How does a protein grip a helical surface crowded with arginines? Their positive tips invite acidic partners, while their flat faces and long stems can lie against aromatic rings. Our site, on an HTH cro/C1-type domain-containing protein from Proteus, mixes such arginines with glutamines, a histidine and a few greasy side chains.

The target reads: MKNKKKKIDIKIGHFIRQRRLVLGLNGKDLAEKLNLSQQQISRYERGECSFSFYTLILFLKALDEDINNYIKCFDFESYLNN

The starting binder, a 119-residue nanobody, reads: QVQLAETGGGLVQPGGARTLSCAASESNPNILFMGWYRQAPGKPRELVAEITDKGDTNYGDSLKGRFTISRDNAANTVNLQMNNLAPEDTALYYCNADIRGWGGDHDYWGQGTQVTVSS

Folding the sequences together gives this model.
């Protein structure tokens, strides 16, 4: 319930941060791509903000990530059942 | 600003173990993430492990089970225990920290410490 939702937000945020760092982008670079503040990027990356599906798509597009690859990287069923 | 000092790199035999340490140059309660990335020649940089100030961990997919990250928030230090090392673990290991500070959050990188696994 609440704990499972927070764990998912944290896992997604960590993935976004990992991909940003691998691409050599700083938080300002990603913020500019998404028209958000650097502080908002940090909050998403820490899992302090929940991702709507639309927002997640925007992040993945800014990181040149295909949503299918994102789905393969996460076992959402495992998080929901555990 | 904050500087990250990596220690613990060097030459190790296959199957061996090694602990990397990274210390921030000053005590800072706003260090949110600390962790390790690595890069072998000709390969992209990849996540090894990261840990938040609350103890949440994240490991690279190919590295699960052999590596353990731990963090001492009072000392602003993160440690990476690497077990059963193999030649494919040979890389330059970079400490990374995400610090909330004046003018926004910032990513900091160490200079890197080389780990070489060879017979």
């Amino acid at each position: 319930m609440k704990n499972k939702k927070k764990k998912i937000d944290i896992k997604i945020g960590h993935f976004i941060r990992q991909r940003r760092l691998v691409l050599g982008l700083n938080g300002k670079d990603l913020a500019e791509k998404l028209n958000l503040s650097q502080q908002q990027i940090s909050r998403y990356e820490r899992g302090e903000c929940s991702f709507s599906f639309y927002t997640l798509i925007l992040f993945l597009k800014a990181l040149d990530e295909d949503i299918n690859n994102y789905i393969k990287c996460f076992d959402f069923e495992s998080y929901l059942n555990n | 600003q904050v500087q990250l000092a990596e220690t613990g790199g060097g030459l190790v035999q296959p199957g061996g173990a090694r602990t990397l340490s990274c210390a921030a140059s000053e005590s800072n309660p706003n260090i949110l993430f600390m962790g390790w990335y690595r890069q072998a020649p000709g390969k992209p940089r990849e996540l090894v492990a990261e840990i938040t100030d609350k103890g949440d961990t994240n490991y690279g997919d190919s590295l699960k089970g052999r590596f353990t990250i731990s963090r001492d928030n009072a000392a602003n230090t993160v440690n990476l225990q690497m077990n059963n090392l193999a030649p494919e673990d040979t890389a330059l290991y970079y400490c990374n920290a995400d610090i909330r500070g004046w003018g926004g959050d910032h990513d900091y990188w160490g200079q890197g410490t080389q780990v070489t696994v060879s017979s």

Numbering runs sequentially along each chain, with no antibody scheme. Every structure and every change in binding here is computed, and none has been checked by measurement. Each round's swaps are made in the best nanobody so far and judged against it.

## Round 1: positions 50, 58, 96, 107

Would E50D, N58D, N96R and D107A improve our grip? No, the prediction is a setback, with no reliable placement on the target. E50 in CDR2 and D107 in CDR3 form salt bridges to the target's R17, D107 also reaches R20, and N96 hydrogen-bonds to R17. Shortening one acid, removing another and adding a positive charge plausibly spoils this cluster.

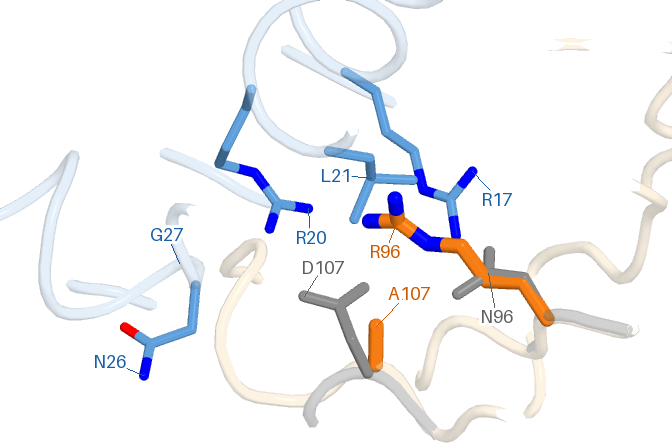
D107A and N96R overlaid on the earlier pose near target R17 and R20, with old side chains gray, new ones orange and target residues blue. Only one of the repeated predictions is pictured each time, with dashes for its possible hydrogen bonds; the text follows the consensus of the predictions, so the two can differ.

## Round 2: positions 56, 58

Does binding drop with D56Y and N58T in CDR2? Yes, it is predicted to drop, and the pose becomes uncertain. D56 has no lasting contact to lose and N58 only grazes the target's K11, so the contacts offer little explanation.

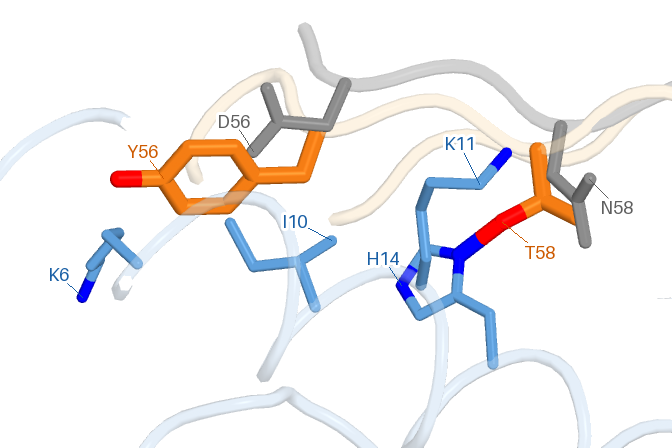
N58T and D56Y near target I10, K11 and H14.

## Round 3: positions 32, 96

Do L32S and N96Y improve, impair or maintain binding? They are predicted to maintain it. In CDR1, serine nearly gives up leucine's contact with the target's R46, while Y96 trades a hydrogen bond for packing against R17 and L21. Gains and losses may cancel, and we keep the starting design.

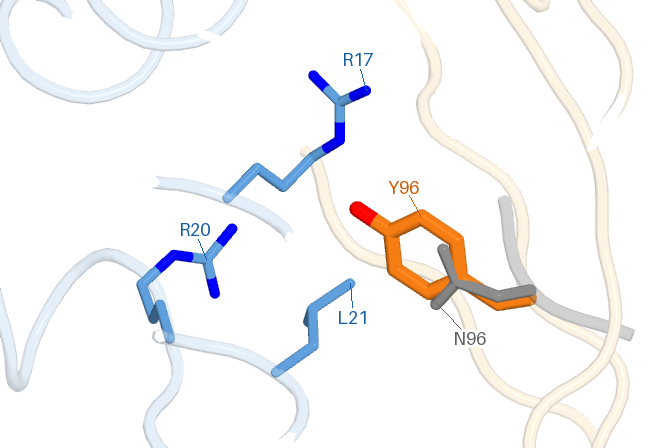
N96Y beside target R17, R20 and L21.

## Round 4: position 56

Would D56L give us a better binder? No, we get a predicted setback and no dependable pose. Losing an acid near a positive surface could matter, but D56 has no steady partner, so that is conjecture.

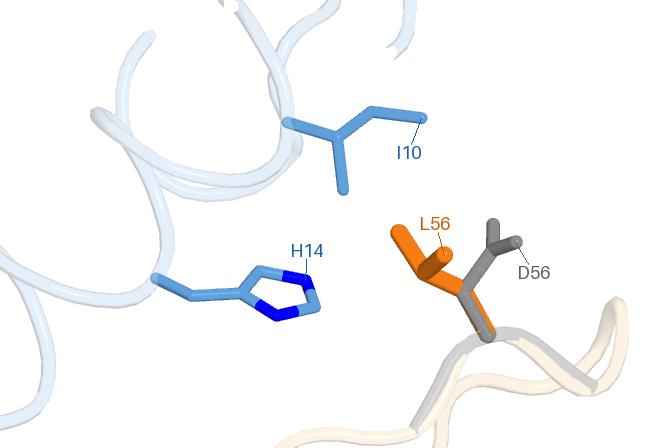
D56L overlaid on the earlier pose near target I10 and H14.

## Round 5: positions 32, 33, 96, 105

Does binding fall with L32S, F33W, N96S and D105N? Yes, it is expected to fall, and the nanobody finds no clear position. The swaps disturb L32 against the target's R46, F33 against H14 and R17, and N96's hydrogen bond, while D105 only skims Q38. We cannot single out a culprit.

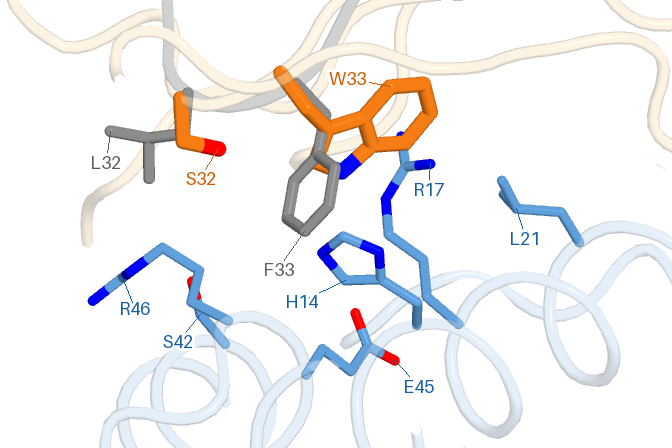
F33W and L32S overlaid on the earlier pose near target H14, R17 and R46.

## Round 6: positions 29, 58

Do P29I and N58T help, hurt or change nothing? They are predicted to help, and both carry forward. Position 29 in CDR1 stays free of steady contact, while T58 brushes the target's Q18 instead of K11. Elsewhere, the binder's E50 gains a hydrogen bond to Q18 and D98 settles against R17, suggesting an indirect benefit.

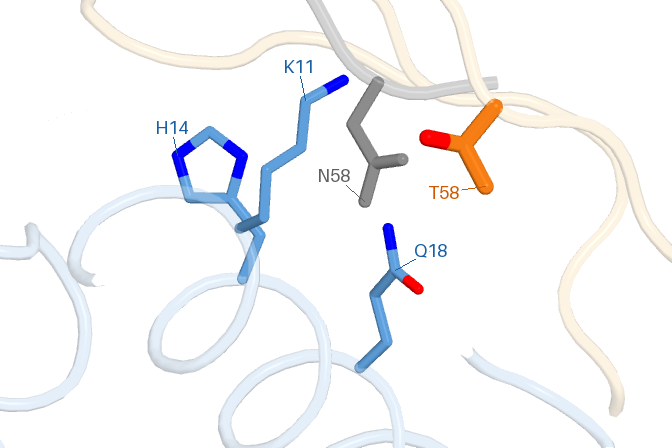
N58T near target K11, H14 and Q18.

## Round 7: positions 32, 58

Would L32K and T58H advance the best design so far? No, they bring a large predicted setback and an unresolved pose. Lysine puts a positive charge where leucine meets the target's R46, so repulsion is plausible, though the bulkier histidine near Q18 may contribute.

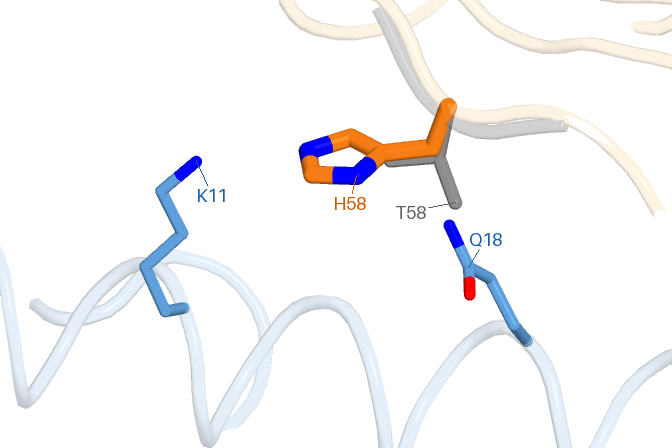
T58H overlaid on the earlier pose near target K11 and Q18.

## Round 8: position 33

Does binding drop with F33L? Yes, predicted binding drops sharply, leaving no trustworthy pose. F33 lies against the target's H14 and R17. Leucine is also greasy, so this lone swap suggests that the ring's size and flat shape matter.

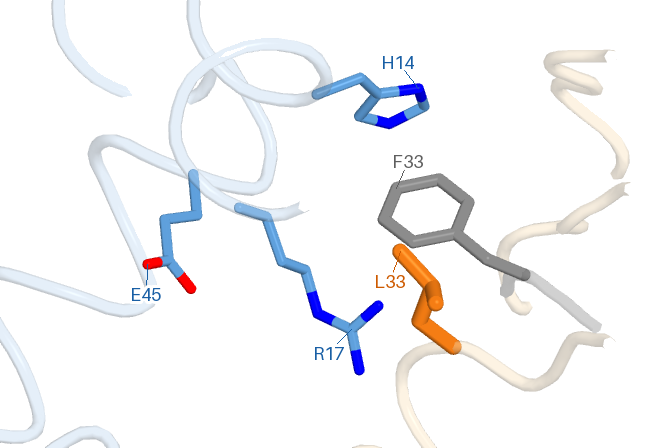
F33L near target H14, R17 and E45.

## Round 9: position 32

Does L32Y improve, impair or maintain binding? It is predicted to improve it, and we keep it. Tyrosine rests against the target's R46 as leucine does, but a ring may suit arginine's flat tip better. The binder's T58 now packs against Q18 and hydrogen-bonds to it, although I99 loses its backbone bond to R46.

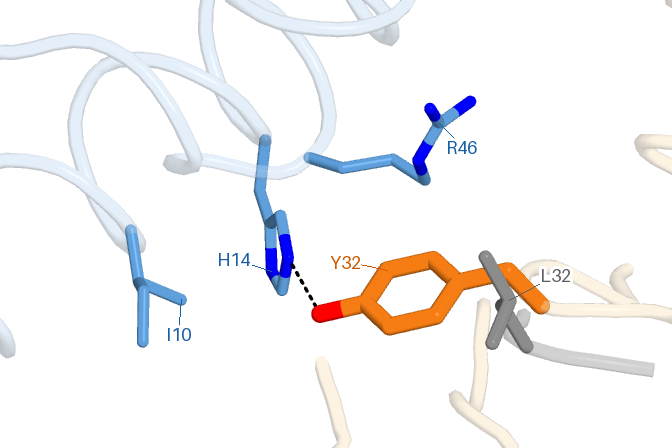
L32Y with target I10, H14 and R46.

## Round 10: position 32 again

Would Y32W improve our hold? No, it is a predicted setback. Tryptophan still meets the target's R46, and the binder's D107 gains contact with L21, but T58 loses its grip on Q18. The larger ring may shift how the nanobody sits.

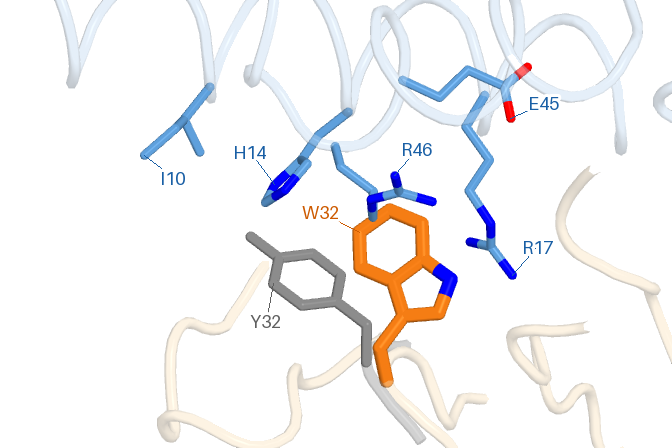
Y32W near target R17, E45 and R46.

## Round 11: positions 33, 52

Does binding weaken with F33I and T52R? Yes, the predicted loss is large, with no convincing placement. Isoleucine removes the ring touching the target's H14, R17 and E45, echoing F33L. Arginine at 52, where threonine grazes H14, may add crowding.

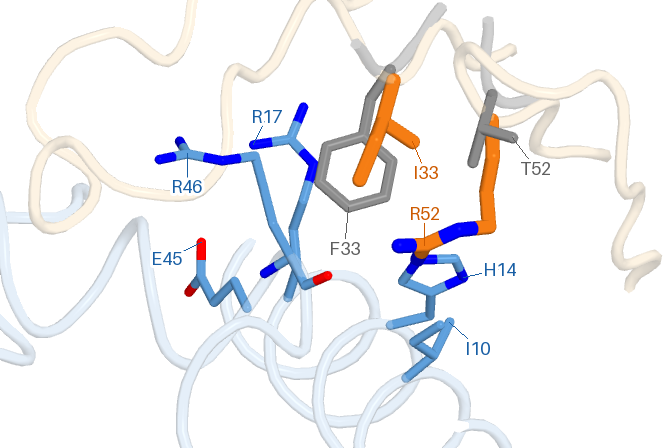
F33I and T52R overlaid on the earlier pose near target H14, R17 and E45.

## Round 12: positions 56, 96, 104, 106

Where do D56Q, N96Y, G104S and H106L take binding? The prediction is downward. Y96 keeps a hydrogen bond to the target's R17 and adds packing there and on L21, while S104 meets Q38 and Q39. But Q56 only skims I10 and H14, L106 loses a faint touch on S42, and T58 releases Q18. New contacts need not outweigh lost ones.

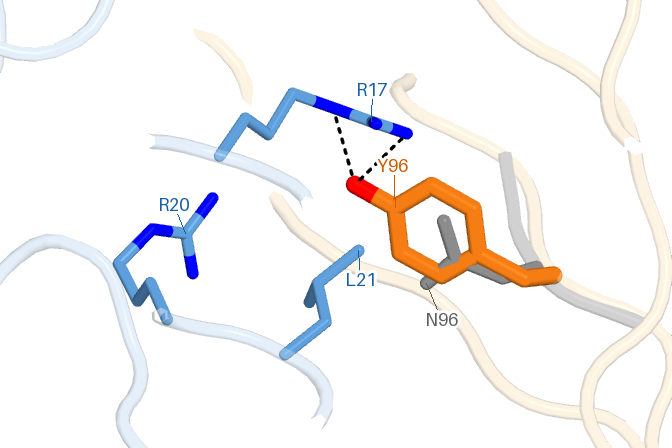
N96Y with target R17, R20 and L21.

## Round 13: positions 98, 103

Would D98N and G103D in CDR3 make a better binder? Yes, an improvement is predicted, and both stay. D98, initially salt-bridged to the target's R17, by now only grazes it, as does N98. D103 lightly touches Q38 and Q39, and the binder's D107 gains packing against L21. These small changes do not clearly explain the gain.

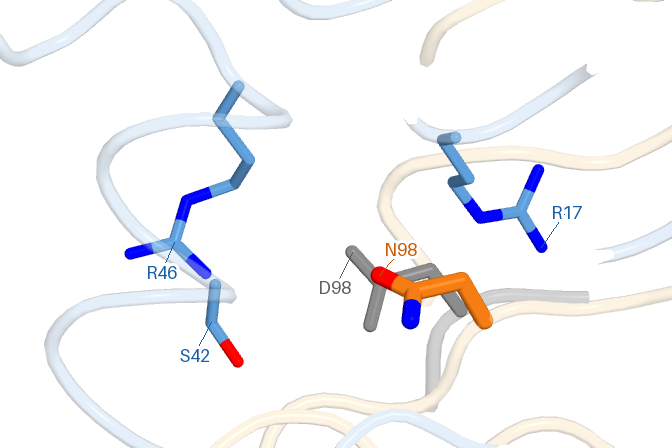
D98N near target R17, S42 and R46.

## Round 14: positions 32, 52, 105, 107

Does binding drop with Y32F, T52I, D105R and D107F? Yes, steeply in the prediction, and no firm pose remains. D105 now forms a salt bridge to the target's R46, while D107 bridges R17 and R20. Removing both acids and adding an arginine probably matters more than the subtler swaps at 32 and 52.

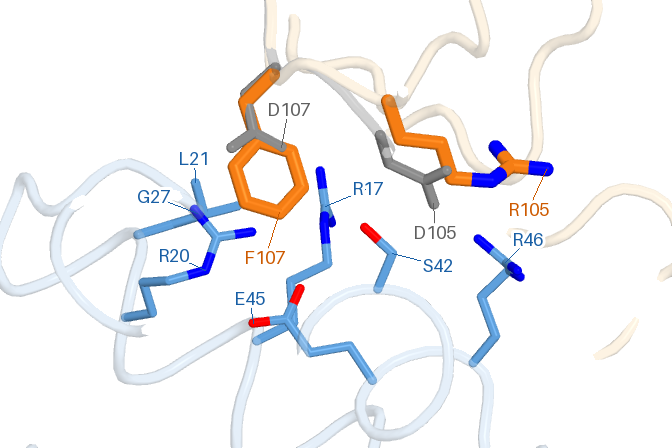
D107F and D105R overlaid on the earlier pose near target R17, R20 and R46.

## Round 15: positions 54, 56, 101, 106

Do K54D, D56Y, G101L and H106R improve, impair or maintain binding? They are predicted to improve it, and all carry forward. Y56 lies against the target's I10 and H14, where aspartate has no steady contact, and the binder's R100 gains a salt bridge to E48. D54 and L101 find no lasting partner, and position 106 still grazes Q38. The credit stays shared, especially as D56Y belongs to a losing pair in round 2.

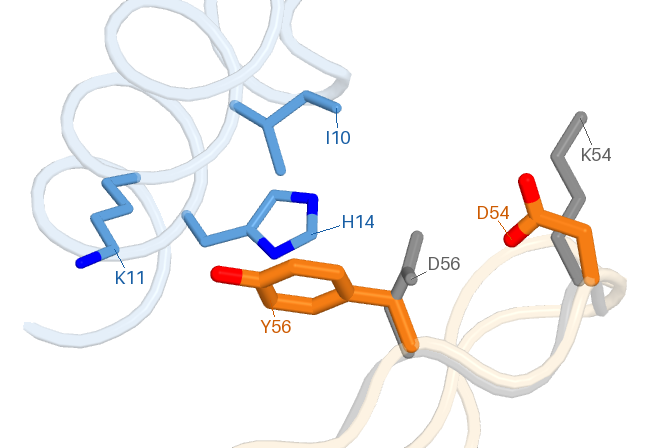
D56Y and K54D near target I10, K11 and H14.

## Round 16: positions 32, 100, 103, 107

Would Y32D, R100D, D103N and D107V strengthen our hold? No, a large setback is predicted, with no settled pose. Acids might seem suited to the target's R46, but they displace the packing of Y32 and R100 and replace the partner of E48 with a like charge. Valine also forfeits D107's salt bridges, while D103 has only faint contacts to lose.

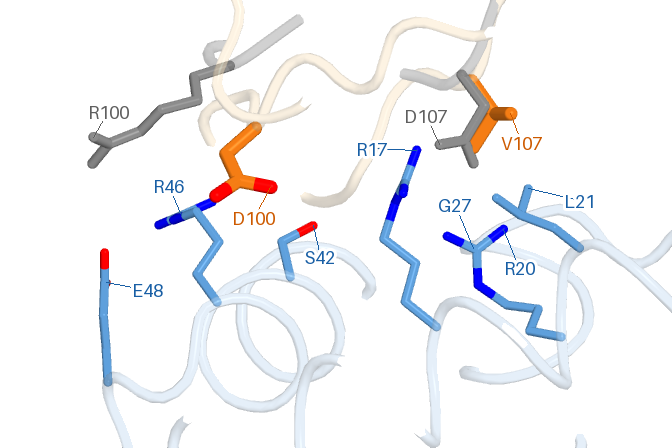
R100D and D107V overlaid on the earlier pose near target R17, R20, R46 and E48.

## Round 17: positions 32, 33, 100, 107

Does binding fall with Y32F, F33Y, R100N and D107G? Yes, it is predicted to fall a long way, and the placement is unreliable. Both CDR1 rings survive, but R100 and D107 can no longer form salt bridges to the target's E48, R17 and R20. That is a likely cause, though the hydroxyl changes are not tested alone.

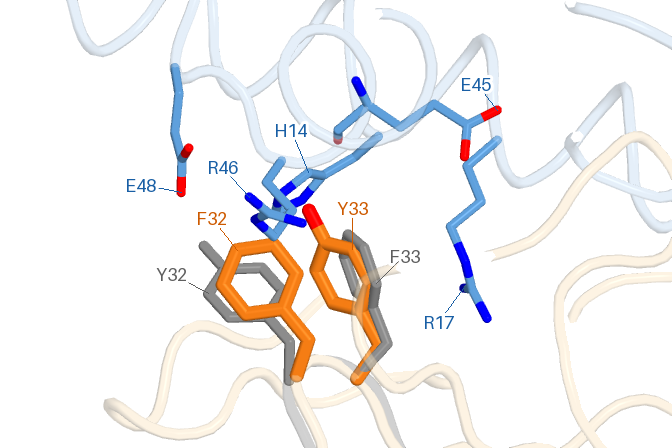
F33Y and Y32F overlaid on the earlier pose near target H14, R17 and R46.

## What does this target want?

The best design overall comes from round 15 and carries P29I, L32Y, K54D, D56Y, N58T, D98N, G101L, G103D and H106R. It has a confidently modelled interface and is predicted to bind far better than the start.

Its sequence is: QVQLAETGGGLVQPGGARTLSCAASESNINIYFMGWYRQAPGKPRELVAEITDDGYTTYGDSLKGRFTISRDNAANTVNLQMNNLAPEDTALYYCNANIRLWDGDRDYWGQGTQVTVSS

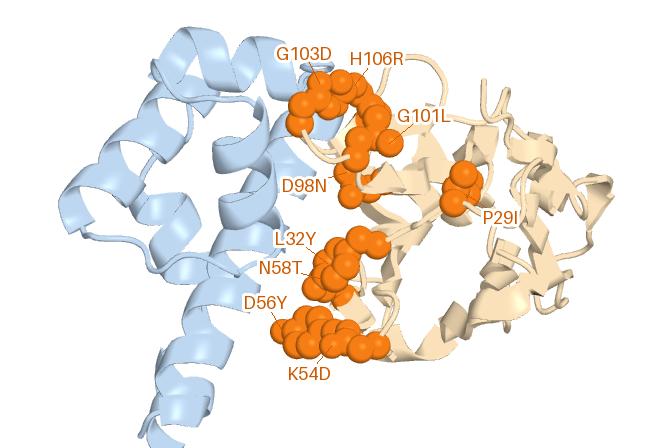
The final complex, with the target pale blue, the binder pale orange and side chains that differ from the start as orange spheres.

The predictions favor surrounding the target's arginines with well-placed acids and rings. The binder's E50 and D107 pair with R17, backed by N96's hydrogen bond, while D107 also holds R20 and D105 holds R46. Phenylalanine at 33 covers H14, R17 and R46, and tyrosine at 32 suits R46 better than leucine or tryptophan does.

Around this core, the favored design sets Y56 against the target's I10 and H14, and R100 against E48. Framework residues Y37 and W109 cover the target's L21, L47 and E50 meet Q18, and the CDR3 backbone hydrogen-bonds to Q38, Q39 and S42.

The predictions argue against an aliphatic side chain at 33 or an oversized ring at 32. Less certainly, since those swaps come in groups, they also disfavor removing the acid at 107, replacing R100, or putting positive charge at 32, 96 or 105, beside the target's arginines.